The target is a methylated-DNA--protein-cysteine methyltransferase from Enterococcaceae, a type of enzyme that repairs alkylated DNA. The site combines a helical stretch near its C-terminus with strands, loops and helical residues nearer the N-terminus, offering both hydrophobic and charged side chains.

Target sequence: MPLTYNINHLFLDIEQTDQKISHIHFIDPLDVINTTKPTDSTISQCLKELQEYLSHQREQFTVPLDLSIGTSFQQNVWRALLDIPYGQTCSYKDIARKINQPKAYQAVGQACKKNPIPIIIPCHRVISQSGQLTGYFGTSEFGLRIKQSLITLEKGNHE

The binder is a nanobody, numbered sequentially rather than by an antibody scheme, and it starts as: QVQLVESGGGLVQSGDSLRLSCTASGRTISGFNMGWYRQAPGKRRELVADIGIFGGTTYADSVKGRFTISRDNTKDTVYLQMNSLKPEDTAVYYCNAESVFRPENYWGKGTQVTVSS

Computed backbone of the complex, before any changes:
Amino acid sequence: MPLTYNINHLFLDIEQTDQKISHIHFIDPLDVINTTKPTDSTISQCLKELQEYLSHQREQFTVPLDLSIGTSFQQNVWRALLDIPYGQTCSYKDIARKINQPKAYQAVGQACKKNPIPIIIPCHRVISQSGQLTGYFGTSEFGLRIKQSLITLEKGNHE
Amino acid sequence: QVQLVESGGGLVQSGDSLRLSCTASGRTISGFNMGWYRQAPGKRRELVADIGIFGGTTYADSVKGRFTISRDNTKDTVYLQMNSLKPEDTAVYYCNAESVFRPENYWGKGTQVTVSS
Repeated sequence: MPLTYNINHLFLDIEQTDQKISHIHFIDPLDVINTTKPTDSTISQCLKELQEYLSHQREQFTVPLDLSIGTSFQQNVWRALLDIPYGQTCSYKDIARKINQPKAYQAVGQACKKNPIPIIIPCHRVISQSGQLTGYFGTSEFGLRIKQSLITLEKGNHE
Repeated sequence: QVQLVESGGGLVQSGDSLRLSCTASGRTISGFNMGWYRQAPGKRRELVADIGIFGGTTYADSVKGRFTISRDNTKDTVYLQMNSLKPEDTAVYYCNAESVFRPENYWGKGTQVTVSS
């Protein structure tokens, strides 16, 4: 059962499984019922690292992740995303090539939409070949607003 | 259901500074991308600066290096620090809040900034 955490007024549901982070979900402040403090070291590490990331003090995450909810293909995509450097972007075709399935770029896009641990698995760093934002939190305009906001945060760190 | 109230506008001389504030009531701003827009007489409303929910900022080319946007979610307030003001900065300045979660977009009524030469 996910619990809602407050990081500088950003509200996130975070789950761990066997001391690995398994899910992160952004929560509209209107939908927040209760917030809590972590009593678990894995969640505590996750929150500390997220706070550091949002404060430009961290570019890479070390908290352990549980990707077992994904198919073999999804897990390969999500692991490949972890190699995209902070502040950089790449295409869906780049990721398809990296997992040795160079024709599977549409399926890579679907795997990015199903990313269970956004921010930490950096699907926001994958854009279309033309530079357009697609495929974040499903395809709703709201997921794309969050994706753009993460890209903008990371760009500000290089200016 | 969200009201945005701008303040801090006024008449100043070229080279002066002003700090605009926009305070929200009704809801926290933490789920909103916030922005400052301006509209001079006879011109279209244009983006001046925005600041996302994660704190990333963008600026119009005409104000880069002179204006700074910031947000304080604890006070539900967004600021625009305007330095080295020019007559070309004369406009009504509007605060905007766009939810990243819902189809909601709110505007303030504006505050006048007038820069004399």

Every structure and binding effect here is computed, with nothing measured at the bench. Each round makes substitutions in the working design, the best binder so far, and is judged against it.

## Round 1: position 101

Does Phe101Arg compromise recognition of the target? Yes, predicted recognition is severely compromised. Phe101, in the binder's CDR3, lies against the target's Phe26, Ile27, Asp28 and Pro29, whereas the arginine variant cannot be placed reliably. The nearby aspartate might seem to invite a positive charge, but this largely nonpolar patch probably prefers a ring. Phe101 stays.

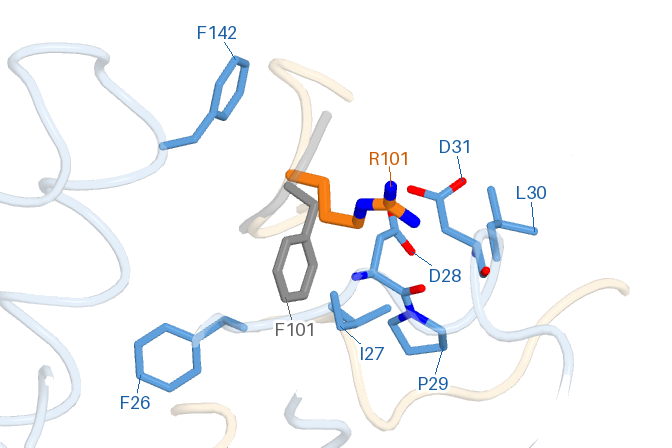
Phe101Arg, overlaid on the earlier pose near target Phe26 to Asp31, with the old side chain gray, the new one orange and target residues blue. Here and below, any dashes link polar atoms that lie close in one sampled model; the discussion ignores those that don't recur across predictions.

## Round 2: positions 52, 98 and 102

Do Gly52Leu, Glu98Gln and Arg102Phe cost us anything in binding? Yes, much of the predicted binding is lost. Gly52 in CDR2 only grazes target Ser149. In CDR3, Glu98 forms a salt bridge with target Arg145, while Arg102 pairs with Asp28 and Asp31 and rests on Leu30. Removing both charges may explain why no dependable pose emerges, but we cannot apportion the blame. We keep none of them.

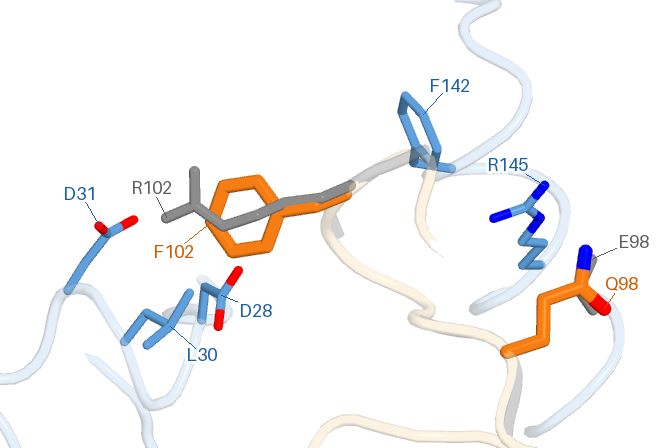
Arg102Phe and Glu98Gln, overlaid on the earlier pose near target Asp28, Asp31 and Arg145.

## Round 3: position 56

Can anyone tell me whether Gly56Tyr improves affinity? No, predicted affinity drops sharply. Gly56 in CDR2 just brushes the target's Thr152 and Leu153, and with tyrosine the complex becomes uncertain. There may be too little room, or the loop may need a backbone shape that glycine adopts easily. The glycine remains.

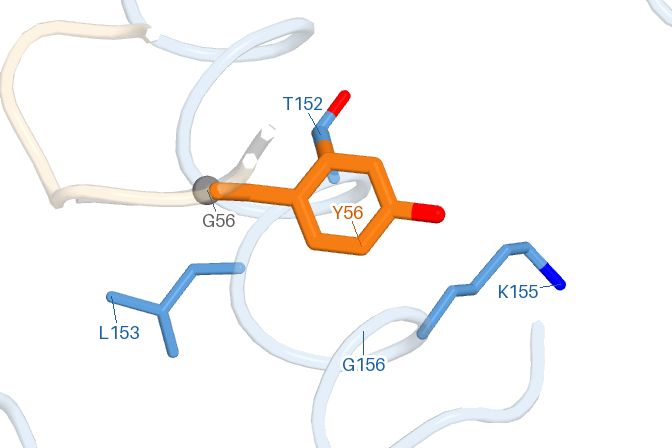
Gly56Tyr beside target Thr152, Leu153, Lys155 and Gly156.

## Round 4: position 52

Does Gly52Asn compromise recognition? No, predicted recognition improves. Where glycine scarcely reached target Ser149, asparagine sits against it and hydrogen-bonds to its backbone. A compact amide seems well suited to this spot, enough to outweigh the lost contact between binder Val100 and target Arg145. Asn52 joins the working design.

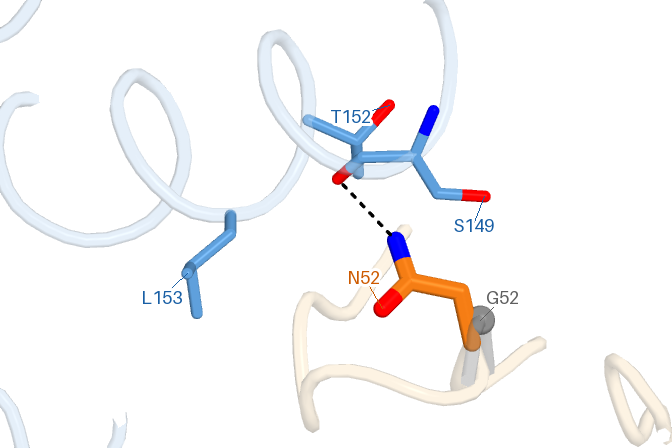
Gly52Asn beside target Ser149, Thr152 and Leu153.

## Round 5: position 30

Does Ser30Ala cost us anything? No, it gains binding in the prediction. Ser30 in CDR1 touches target His9 and hydrogen-bonds to its backbone. Alanine gives up that bond but nestles against both His9 and Pro29, while the binder's framework Asn73 gains a hydrogen bond to the backbone of target Asn8. A hydrogen bond can apparently be worth trading for a better fit. We carry Ala30 forward.

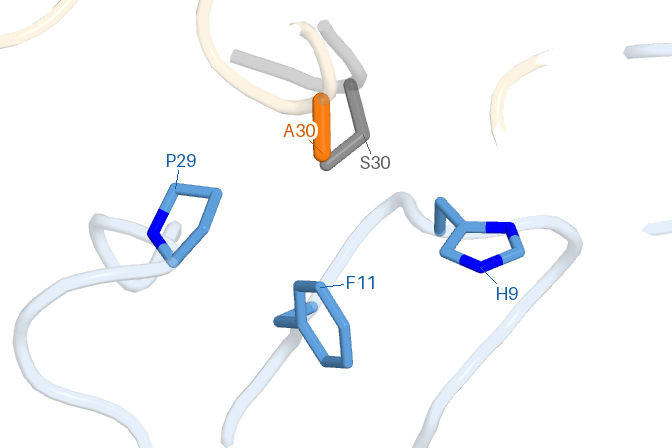
Ser30Ala beside target His9, Phe11 and Pro29.

## Round 6: position 54

Would you say that Phe54Tyr improves affinity? No, computed affinity falls steeply. The binder's Phe54, in CDR2, fills a mostly hydrophobic pocket lined by the target's Leu10, Phe26, Leu54, Ile146, Ser149, Leu150 and Leu153. Tyrosine adds only a hydroxyl, yet leaves no trustworthy pose. That group probably crowds the pocket or is buried without a partner. Phenylalanine stays.

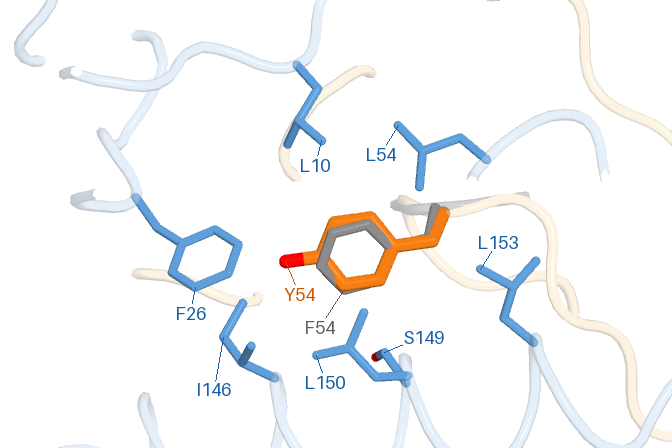
Phe54Tyr among target Leu10, Phe26, Leu54, Ile146, Leu150 and Leu153.

## Round 7: position 103

Does Pro103Leu compromise recognition? No, predicted recognition is essentially unaffected. Pro103 in CDR3 leans on target Phe142, whereas leucine only skims Arg145. Meanwhile the backbone of binder Val100 gains a hydrogen bond to Arg145, so loss and gain may cancel. With no clear advantage to leucine, we keep proline.

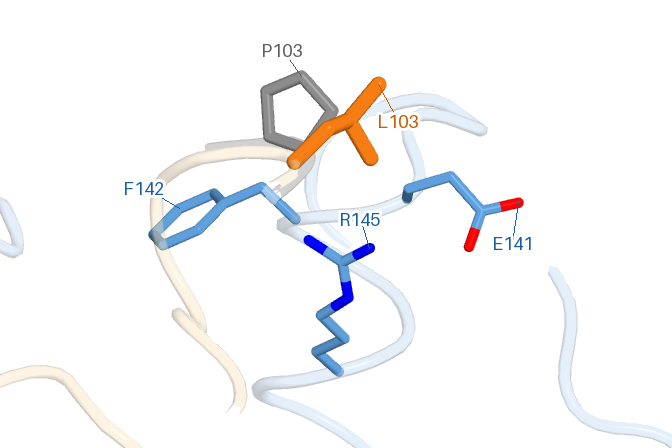
Pro103Leu beside target Glu141, Phe142 and Arg145.

## Round 8: positions 52, 98 and 103

Is there a cost to combining Asn52Leu, Glu98Lys and Pro103Gly? Yes, predicted binding weakens. Leu52 touches target Gln148, Ser149 and Thr152 but cannot make asparagine's hydrogen bond. Lys98 puts a positive charge where glutamate paired with target Arg145, and holds no lasting contact. Gly103 gives up target Phe142.

Binder Val100 gains a backbone hydrogen bond to Arg145, but Ala30 and Asn73 lose their contacts with target Pro29 and Asn8, respectively. Any of the substitutions could contribute, and all are dropped.

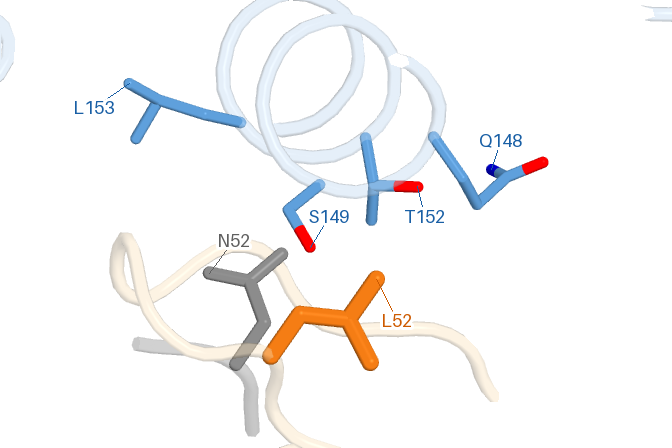
Asn52Leu beside target Gln148, Ser149, Thr152 and Leu153.

## Round 9: positions 98, 103 and 105

I'd be much obliged if you could tell me whether Glu98Tyr, Pro103Leu and Asn105Asp improve affinity. No, predicted affinity is about steady. Tyr98 trades the salt bridge with target Arg145 for a hydrogen bond and continued packing, which suggests that this position need not be acidic. Leu103 meets target Glu141 in place of Phe142, and binder Asn73 loses its bond to target Asn8. Position 105, also in CDR3, makes no stable contact either way. The working design is unchanged.

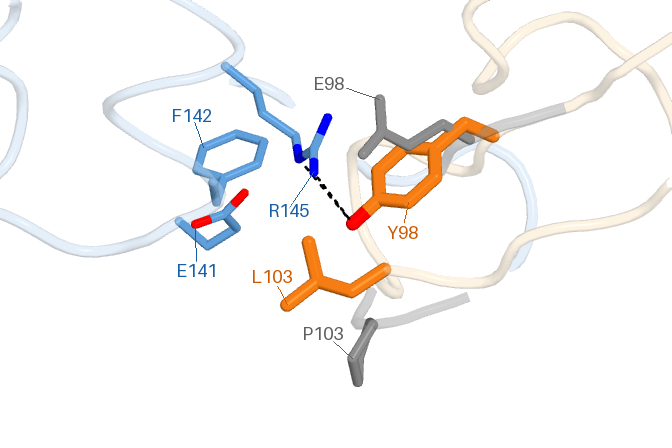
Glu98Tyr and Pro103Leu beside target Glu141, Phe142 and Arg145.

## Round 10: positions 101 to 103

Do Phe101Val, Arg102His and Pro103Met compromise recognition? Yes, badly, according to the prediction, which finds no convincing pose. Valine is too short to replace the ring against target Phe26 to Pro29. Histidine, shorter than arginine and mostly neutral, is a poor partner for target Asp28 and Asp31, and methionine displaces the proline at target Phe142. These are plausible causes that we cannot separate, and we discard the set.

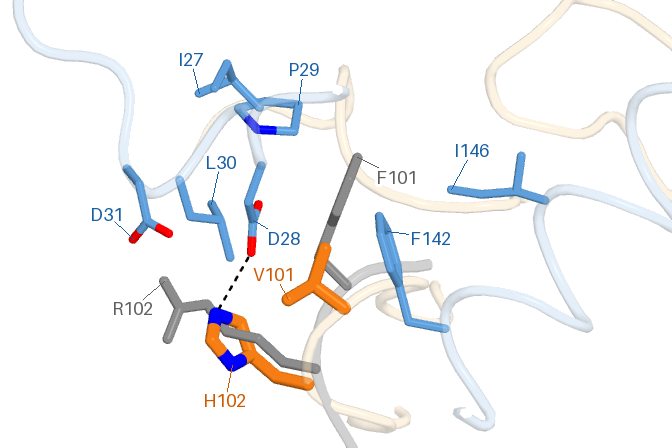
Phe101Val and Arg102His near target Ile27 to Asp31, Phe142 and Ile146.

## Round 11: positions 33, 54 and 101

Do Asn33Leu, Phe54Leu and Phe101Tyr cost us binding? Yes, some predicted binding is lost. Asn33 in CDR1 by now has only a faint contact with target Ser149, and leucine has no consistent one. The binder's Leu54 stays in the pocket but no longer reaches target Phe26 or Ile146. Tyr101 keeps target Ile27 to Pro29 and touches Phe142, but also loses Phe26. Binder Asn73 lets go of target Asn8.

A pose survives, perhaps because the pocket remains hydrophobic and position 101 aromatic. Looser packing may explain the decline, though no substitution is isolated. None is kept.

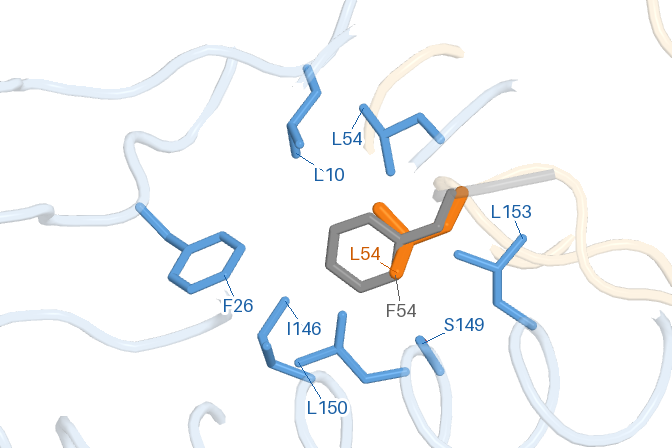
Phe54Leu among target Leu10, Phe26, Leu54, Ile146, Leu150 and Leu153.

## Round 12: position 101

Who can tell me whether Phe101Leu improves affinity? No, expected affinity drops a long way. Phenylalanine covers target Phe26 to Pro29, but leucine gives no reliable complex. Hydrophobicity alone seems insufficient, since only the broad, flat rings of phenylalanine and tyrosine have supported a pose. We retain Phe101.

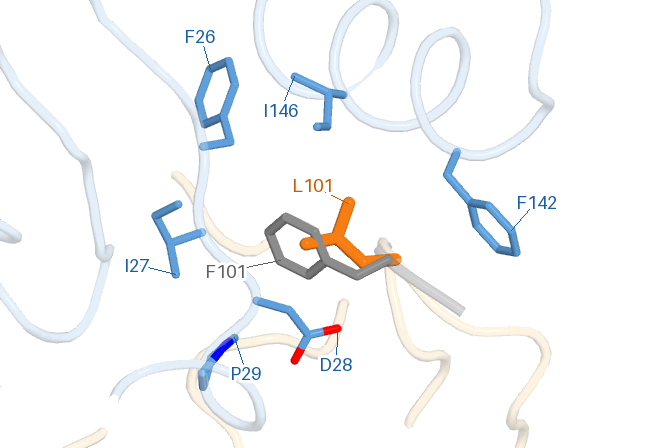
Phe101Leu beside target Phe26 to Pro29, Phe142 and Ile146.

## Round 13: positions 33, 98 and 103

Do Asn33Asp, Glu98Tyr and Pro103Leu compromise recognition? No, modelled recognition improves. Asp33 exchanges a glancing contact with target Ser149 for a salt bridge with Arg145. Tyr98 lies against that arginine without glutamate's charge, and Leu103 meets target Glu141 in place of Phe142. In effect, the arginine's acidic partner moves from CDR3 to CDR1.

Round 9 shared the last two substitutions and broke even, which points toward Asp33. That round also changed position 105, however, and Asp33 is never tested alone. All three enter the working design.

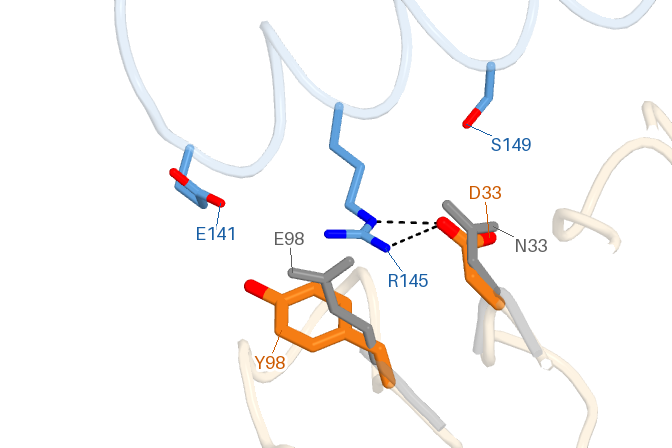
Glu98Tyr and Asn33Asp beside target Glu141, Arg145 and Ser149.

## Round 14: position 101

In this new setting, does Phe101Leu cost us anything? Yes, the predicted loss is large. The ring now reaches target Phe142 as well as Phe26 to Pro29, and leucine again leaves the placement uncertain. The changes around Arg145 apparently cannot compensate, so Phe101 remains.

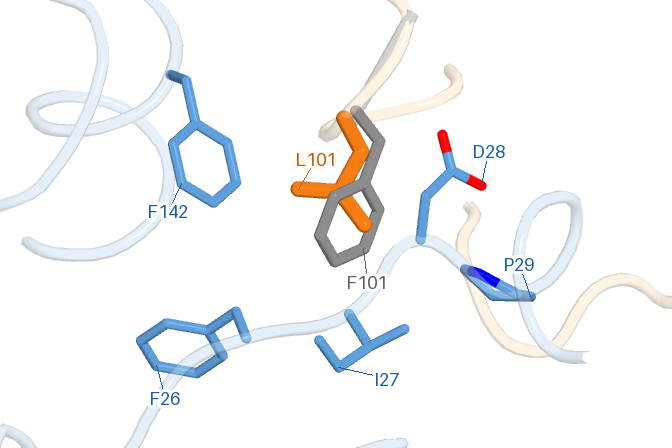
Phe101Leu beside target Phe26 to Pro29 and Phe142.

## Round 15: position 56

Could you tell me whether Gly56Val improves affinity? No, predicted affinity is far lower. Valine presses against target Thr152 and Leu153, which glycine hardly touched. But binder Asn52 loses its packing and backbone hydrogen bond at target Ser149, forming a different hydrogen bond to that residue. These shifts do not fully explain so large a drop, although the tyrosine result likewise suggests that CDR2 needs glycine's small size or flexibility. We keep Gly56.

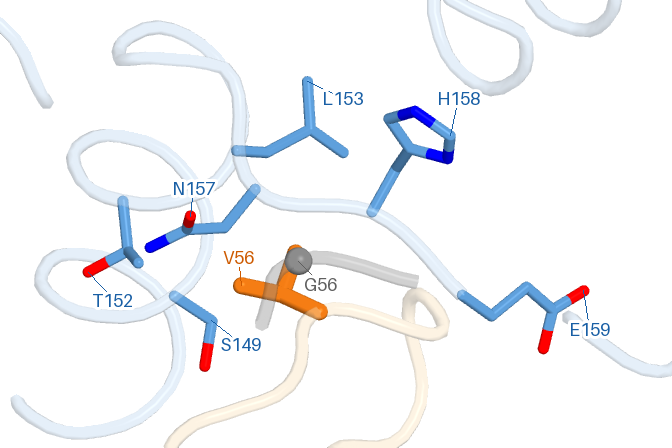
Gly56Val near target Ser149, Thr152 and Leu153.

## Round 16: positions 30, 52 and 98

Do Ala30Ser, Asn52Met and Tyr98Glu compromise recognition? Yes, predicted recognition suffers greatly, and no credible pose remains. The substitutions replace the alanine against target Pro29, the amide bonded to target Ser149 and the ring against target Arg145. Ser30 and Glu98 both supported a pose earlier, which casts suspicion on methionine, but Glu98 now shares the binder with the acidic Asp33. The cause stays open, and we keep none of them.

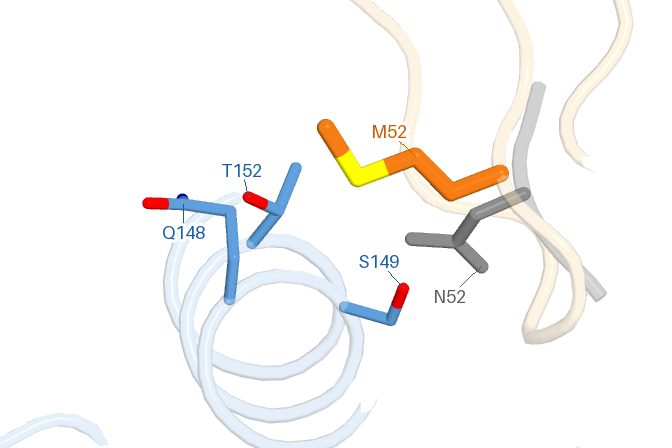
Asn52Met beside target Gln148, Ser149 and Thr152.

## What the target asks of a binder

The best design comes from round 13 and carries Ser30Ala, Asn33Asp, Gly52Asn, Glu98Tyr and Pro103Leu. Its interface is confidently modelled, and it is predicted to bind far better than the starting design.

Its sequence is: QVQLVESGGGLVQSGDSLRLSCTASGRTIAGFDMGWYRQAPGKRRELVADINIFGGTTYADSVKGRFTISRDNTKDTVYLQMNSLKPEDTAVYYCNAYSVFRLENYWGKGTQVTVSS

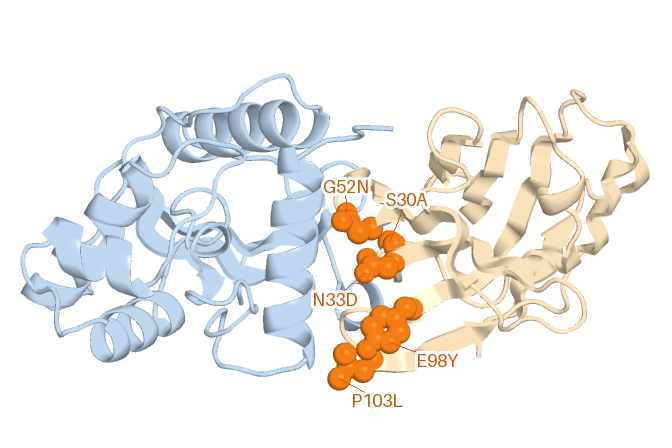
The whole final complex, with the target pale blue, the binder pale orange and side chains that differ from the start as orange spheres.

The predictions favor two phenylalanine anchors on the binder: Phe54 in the hydrophobic pocket, and Phe101 against target Pro29 and its neighbors. Around them, they favor a small nonpolar residue at 30, asparagine at 52 to reach the backbone of target Ser149, and glycine at 56.

They also favor complementary charges, though this evidence comes from combined substitutions. Binder Asp33 pairs with target Arg145, with Tyr98 alongside, and binder Arg102 pairs with target Asp28 and Asp31. Position 103 accepts proline or leucine.

The clearest things to avoid are a hydroxyl on the ring at 54, a nonaromatic side chain at 101 and added bulk at 56. More tentatively, the predictions discourage leucine or methionine at 52, a positive charge at 98 and loss of the arginine at 102.